Student: What surface does this binder cover? The target is an HPr-rel-A system PqqD family protein from Sphingomonadaceae, with this sequence: MTTPTYSTDFPQSCRTHPIDGMTLVFHRPSGTTHFLDSPVPEMLALLADRPMDAARLTAALCARLALREDEEARAVVEARLAELVGVGLVQAR

The starting design is an 83-residue minibinder: MTEKEREIRRKAEDVLEKIIRVLGVAEFLGISGETPDERFRRRKGEETEVPTDLDNEEDFELFVRILEEMLEEFKRRMRELLA

Predicted starting complex, target first:
Amino acid sequence: MTTPTYSTDFPQSCRTHPIDGMTLVFHRPSGTTHFLDSPVPEMLALLADRPMDAARLTAALCARLALREDEEARAVVEARLAELVGVGLVQAR
Amino acid sequence: MTEKEREIRRKAEDVLEKIIRVLGVAEFLGISGETPDERFRRRKGEETEVPTDLDNEEDFELFVRILEEMLEEFKRRMRELLA
């Protein structure tokens, strides 16, 4: 496959705490705590429902948050996915 | 104060500074004029997550309590300066 499918073990493996509209997440498997700002918690919730590639995730995220779906939105989602994979909150297959 | 508590306070201070740098004061105070779409498209160019290592959930709970206190104090001071 030329495009990855992304998945997450959020929220089952995490302890979360909302703070001022952002989310603190303790990721039990890694022992790492993350401080997440929108749209990352929304992306994680969508991926928790089912694994998706970046195109599908972008469409779902934009629909949920009432954002314009275009190439820039896709680039933002892809950048966030790369960060989440790097810290272990998201897996790329 | 225990050595563990002191360590967690230092981590909370570090995270607070990173949050302020990443999000900006206007966002915390709710006075940003950005639409949700504009905020989404604004690239921060730096980390959008601020990872820190805590040994267990009990340390996480203490970290959260301390960070909340620090954020409330910070917001209070900033509101005073902007008034």
């Amino acid at each position: 496959m030329t495009t990855p499918t992304y998945s997450t073990d959020f929220p089952q493996s995490c302890r979360t705490h909302p703070i001022d509209g952002m989310t603190l997440v303790f990721h039990r498997p890694s022992g790492t705590t993350h401080f997440l700002d929108s749209p990352v918690p929304e992306m994680l919730a969508l991926l928790a429902d089912r694994p998706m590639d970046a195109a599908r995730l972008t469409a779902a995220l934009c629909a949920r948050l009432a954002l314009r779906e275009d190439e820039e939105a896709r680039a933002v989602v892809e950048a966030r996915l790369a960060e989440l994979v790097g810290v272990g909150l998201v897996q790329a297959r | 104060m225990t050595e563990k508590e002191r360590e967690i306070r230092r981590k909370a201070e570090d995270v607070l500074e990173k949050i302020i740098r990443v999000l900006g004061v206007a966002e915390f105070l709710g006075i940003s004029g950005e639409t949700p779409d504009e905020r989404f498209r604004r690239r921060k160019g730096e980390e959008t997550e601020v990872p820190t290592d805590l040994d267990n959930e009990e340390d996480f709970e203490l970290f959260v309590r301390i960070l909340e206190e620090m954020l409330e104090e910070f917001k209070r001071r900033m509101r005073e300066l902007l008034a």

Tutor: It covers the target's strands and loops from R15 to about P39, and a neighbouring, largely helical surface running from L61 to V87. Every structure and outcome here is a computed prediction, and none comes from an experiment.

Student: Each trial is compared with the best design so far, the parent sequence. How does the E49I variant bind?

Tutor: It is predicted to bind much as the parent sequence does, so it is not kept. In this binder loop, glutamate touches target L84 but sits near the like charge of target E83. Isoleucine removes that charge and contacts target H34, L36, E83, L84 and V87. The contacts don't explain why this brings no gain.

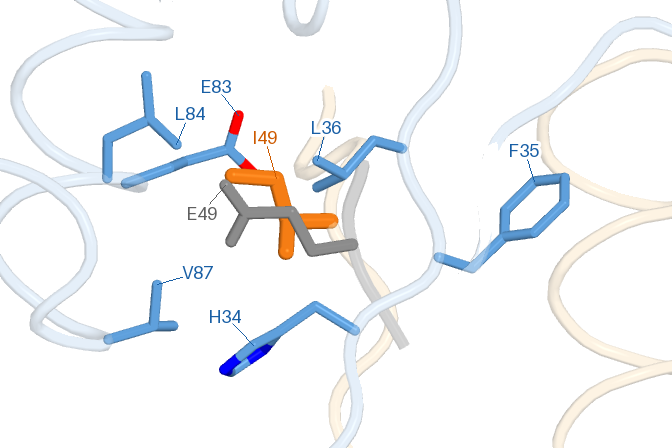
E49I, with the old side chain gray, the new one orange, and target residues including L36, E83, L84 and V87 blue. Throughout, dashed lines are the polar contacts of just the one model drawn; some don't hold up in repeat predictions, and the text doesn't count them.

Student: What is the expected effect of T52V?

Tutor: It is expected to diminish binding greatly. T52, in the binder's strand, pairs backbone to backbone with target T33 and rests against it. With valine, no reliable complex emerges. The two side chains are similar in shape, so threonine's hydroxyl may matter, though the contacts show no target partner for it.

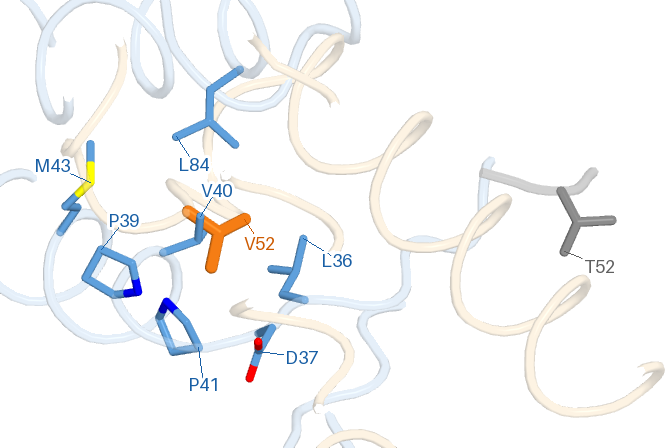
T52V laid onto the parent's pose, with target L36, D37, P39 and V40.

Student: Does V50F raise binding?

Tutor: No, it lowers predicted binding sharply. V50, in the same strand, only grazes target T33, H34 and F35, and the variant cannot be placed with confidence. Perhaps there is no room for an aromatic ring where the strands meet.

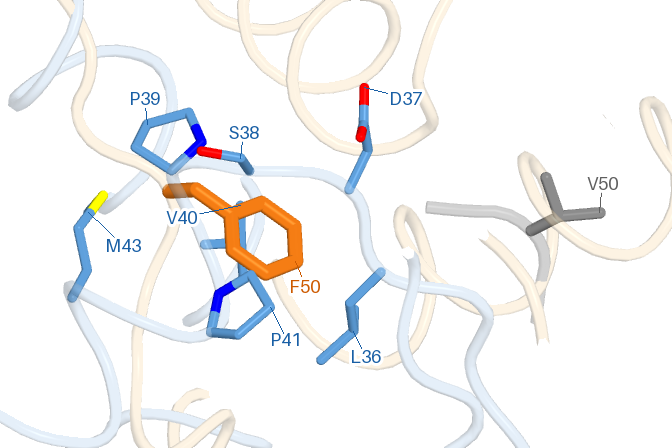
V50F laid onto the parent's pose, with target L36, D37, S38 and P39.

Student: What do F28Y and D37W together mean for target engagement?

Tutor: Probably far weaker engagement. In the parent sequence, F28 in helix 2 lies against target M22, while binder D37 in helix 3 forms a salt bridge with target R68 and a hydrogen bond to its backbone. The variant has no dependable binding mode. Tryptophan cannot keep that salt bridge, a plausible cause, but the two changes cannot be judged separately.

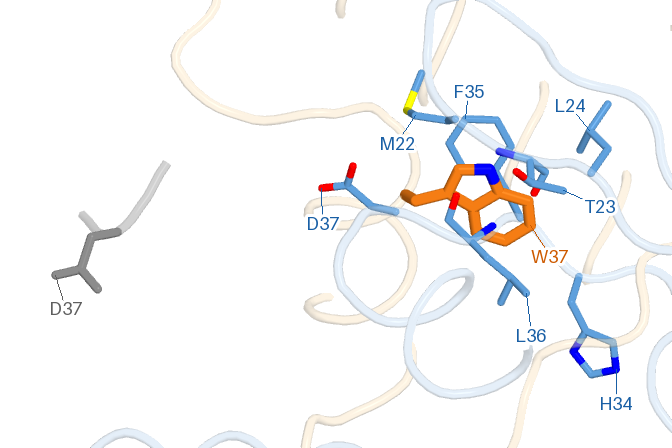
D37W laid onto the parent's pose, with target M22, L24, H34 and F35.

Student: How would you summarise I19M with E68Y?

Tutor: Essentially unaltered binding is predicted, and neither is kept. Methionine in helix 1 touches target M22 and F35, as isoleucine does. In helix 4, tyrosine keeps glutamate's contact with target I19 but loses its hydrogen bond to target H17. Binder K44 also gains a salt bridge with target E72, so small gains and losses may cancel.

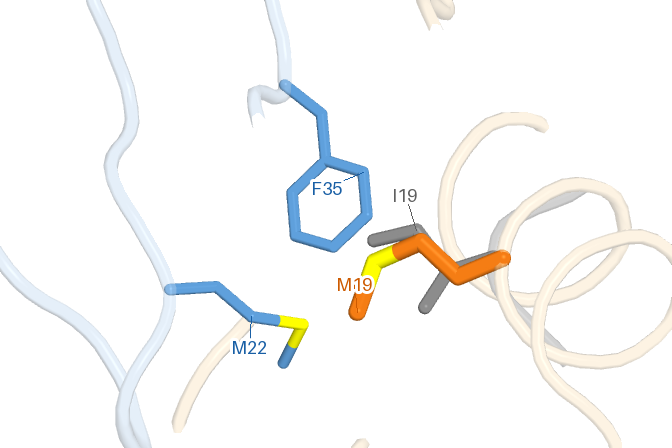
I19M beside target M22 and F35.

Student: Imagine the parent sequence with only E49P. How would its affinity compare?

Tutor: Predicted affinity is comparable, so E49 stays. Proline removes the charge near target E83 and trades contact with target L84 for target F35. In this parent sequence, the loop seems to tolerate quite different side chains here.

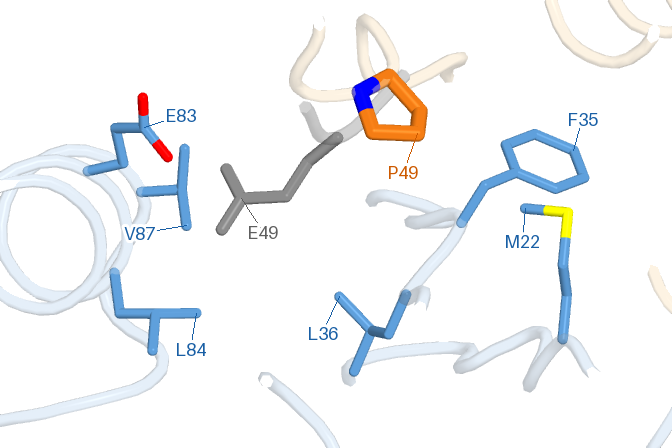
E49P with target F35, E83, L84 and V87.

Student: How does the F60T variant bind compared with the parent sequence?

Tutor: It is modelled to bind more weakly. From helix 4, the F60 ring spreads across target R15, H17, L24, F26 and T33, whereas threonine reaches only F26. Binder L54 also loses its backbone bond to target G31, and binder L67 its contact with target L24. A large hydrophobic group probably helps seat this helix on the target's strands.

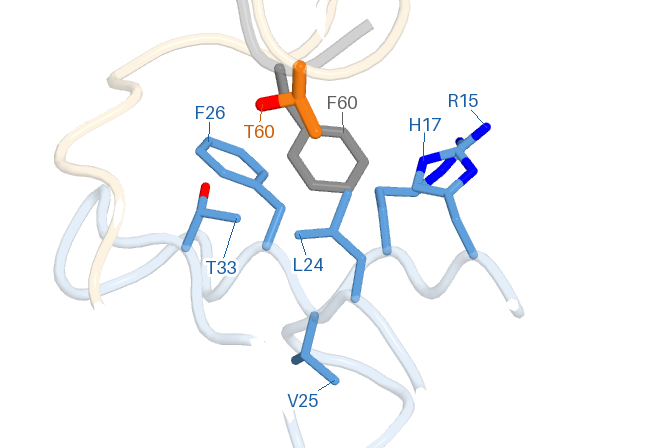
F60T with target R15, H17, L24, F26 and T33.

Student: In short, what should R41A do?

Tutor: It is expected to diminish binding. R41 in helix 3 forms salt bridges with target D70 and E72 and hydrogen-bonds to the backbone of target R68. Alanine makes no lasting contact. Those polar interactions apparently outweigh the cost of placing arginine near the positive charge of target R68.

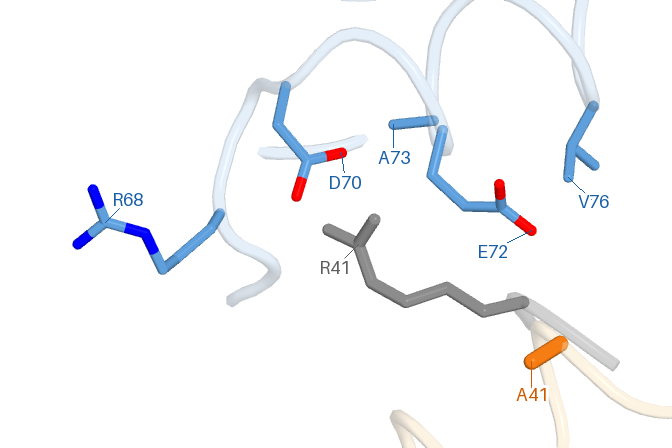
R41A with target R68, D70 and E72.

Student: Does V64I raise binding?

Tutor: It doesn't; predicted binding is flat, and valine stays. Either side chain in helix 4 leans on target H17, so the extra carbon seems to add little. Elsewhere, binder K44 gains a salt bridge with target E72, while binder E61 stops packing against target R15.

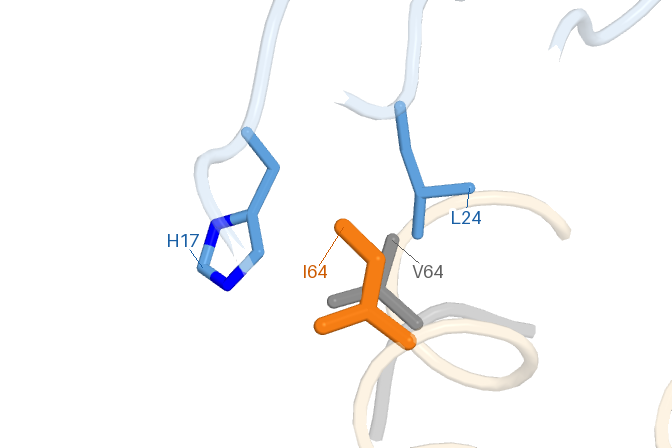
V64I beside target H17 and L24.

Student: What do you predict for engagement with P51S?

Tutor: Probably stronger engagement, and S51 joins the parent sequence. Proline in the binder's strand only brushes target T32, T33 and H34, while serine settles against H34. Binder V50 now packs against target F35 and makes a backbone hydrogen bond with it, and binder E57 gains a salt bridge with target R15. Proline restricts the backbone and suits strands poorly, so replacing it plausibly lets the pairing extend.

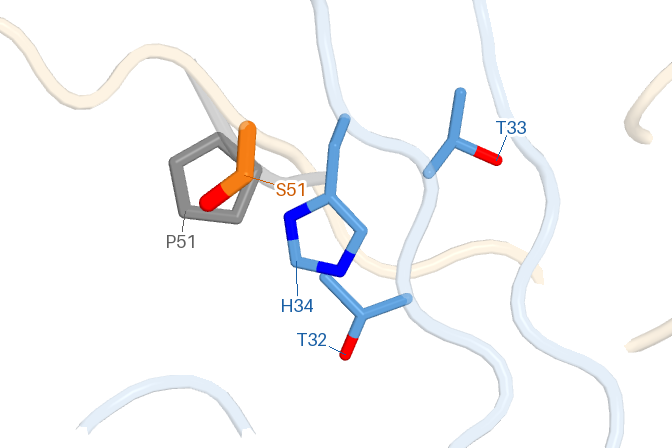
P51S with target T32, T33 and H34.

Student: What is the binding consequence of L54F?

Tutor: Reduced binding is predicted, so leucine stays. Both residues, in the loop after the strand, bond to the backbone of target G31 and touch target T33. The differences lie elsewhere: binder V15 and F63 gain contact with target F35, but F63 leaves target L24 and binder F60 leaves target H17. The larger ring may disturb how helix 4 sits.

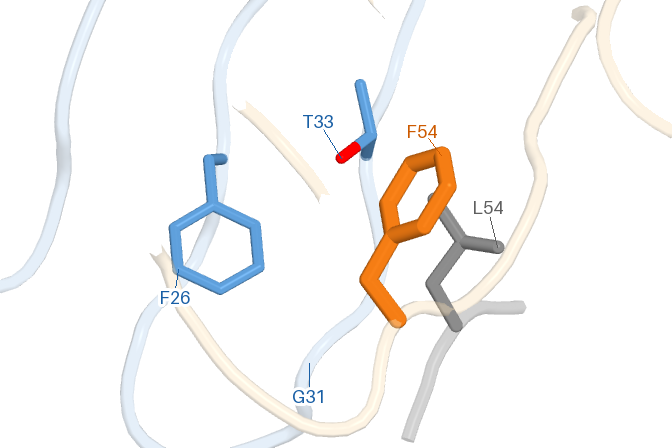
L54F with target F26, G31 and T33.

Student: Suppose the parent sequence carries F40M and T52Y. How would affinity compare?

Tutor: Predicted affinity is far lower. F40 in helix 3 normally fills a hydrophobic patch formed by target P39, L67, A73 and V76, and T52 pairs with target T33. The variant sits differently on the target, and neither new residue holds a contact. Either change could be responsible, although T52V already suggests that position 52 is sensitive.

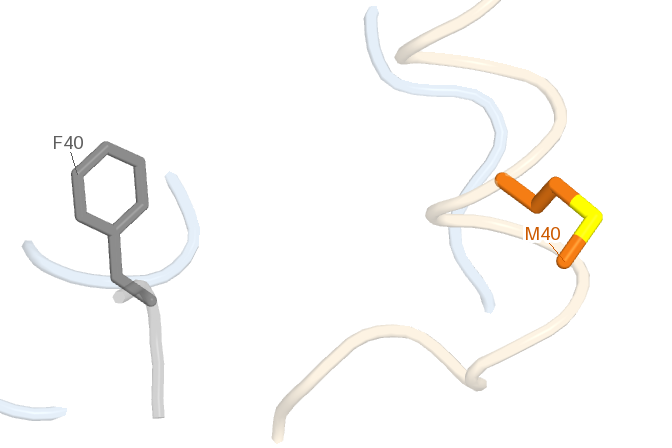
F40M, with the parent binder laid onto the variant's pose.

Student: How does the E46Y variant bind?

Tutor: Much more weakly than the parent sequence, by prediction. E46 lies in a binder loop and hydrogen-bonds through its backbone to target R80. With tyrosine, the binder's placement becomes uncertain. An acidic residue may suit the neighbourhood of that arginine, but a backbone contact alone doesn't explain so large a loss.

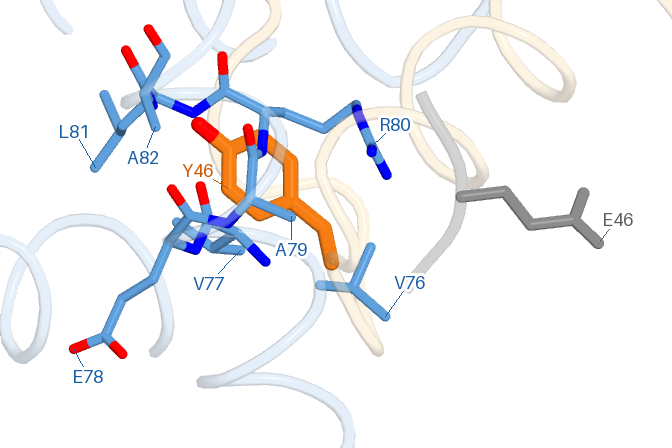
E46Y laid onto the parent's pose, with target V76, A79 and R80.

Student: What effect is expected from V64A?

Tutor: It is expected to enhance binding, and A64 is carried forward. Alanine still touches target H17, while binder F60 extends to target T16 and V25, and binder F63 reaches target T33. A smaller side chain may let helix 4 nestle closer. Isoleucine is neutral in the earlier parent sequence, so added bulk does not always carry a penalty.

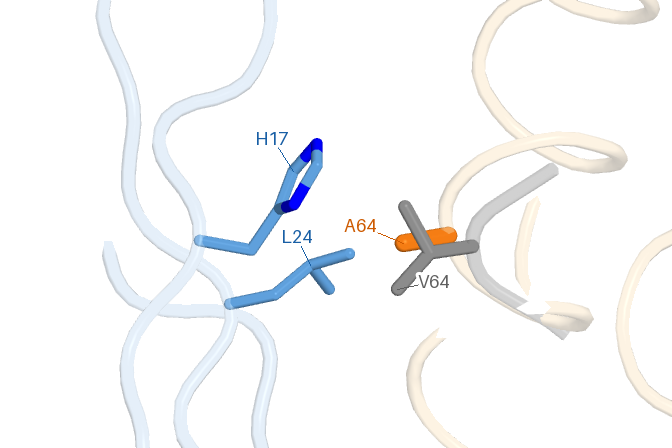
V64A beside target H17 and L24.

Student: With S51 and A64 in place, does E49I raise binding?

Tutor: It does in the prediction, and I49 is kept. Here glutamate hydrogen-bonds to target H34 and touches target V87. Isoleucine instead lies against target L36, E83, L84 and V87, a mostly hydrophobic patch, and its backbone bonds to E83. Binder S51 now hydrogen-bonds to target H34, although binder D53 loses its bond to target T32. The same change is neutral in the starting design, so its benefit appears to depend on S51, A64 or both.

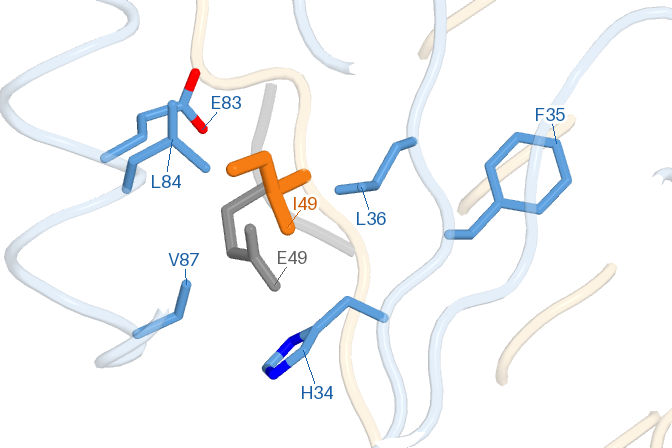
E49I with target H34, L36, E83, L84 and V87.

Student: What is the consequence of F28L with R39K for engagement?

Tutor: Probably stronger engagement, and both enter the parent sequence. Binder F28 only skims target D20 and M22, and leucine skims just D20. In helix 3, lysine keeps arginine's salt bridge with target D37. Binder F40 exchanges target L61 for target V77, and binder K75 gains packing against target D20. These small shifts don't clearly explain the gain, and neither change can be credited alone.

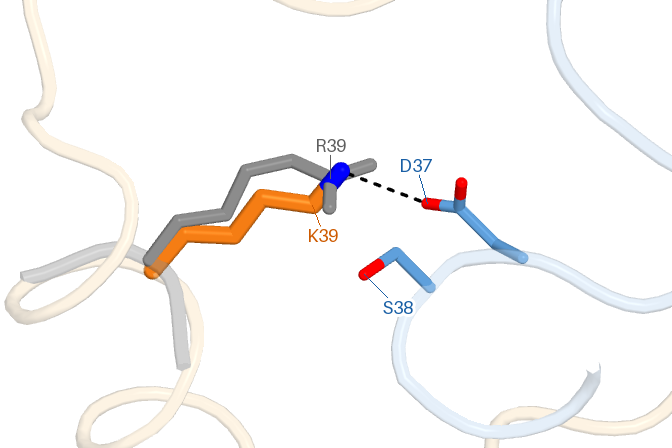
R39K beside target D37 and S38.

Student: Which design ranks best overall?

Tutor: The one carrying F28L, R39K, E49I, P51S and V64A. It is predicted to bind far better than the start, with a confidently modelled interface. Its sequence is: MTEKEREIRRKAEDVLEKIIRVLGVAELLGISGETPDEKFRRRKGEETIVSTDLDNEEDFELFARILEEMLEEFKRRMRELLA

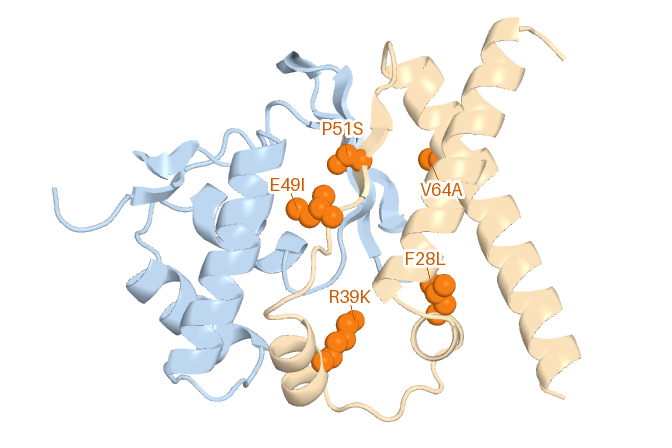
The final complex, with the target pale blue, the binder pale orange, and side chains that differ from the start as orange spheres.

Student: So what does this target want from a binder?

Tutor: The predictions favor a binder strand and adjoining loop that pair with the target's backbone at F35, T33 and G31. That segment does best with valine at 50, serine rather than proline at 51, threonine at 52 and leucine at 54.

Around it, they favor hydrophobic anchors. Binder F60 covers the target's strands, apparently helped by a small residue at 64, and binder I49 meets target L36, L84 and V87, a benefit seen with S51 and A64 present. Binder F40 occupies the patch around target A73 and V76, though no trial changes it alone. Complementary charges border these contacts, notably binder R41 against target D70 and E72. The model also pairs binder D37 with target R68, and binder K39 with target D37.

The predictions disfavor shrinking F60 or R41, swapping T52 for valine, and introducing the aromatic rings tried at binder positions 46, 50 and 54.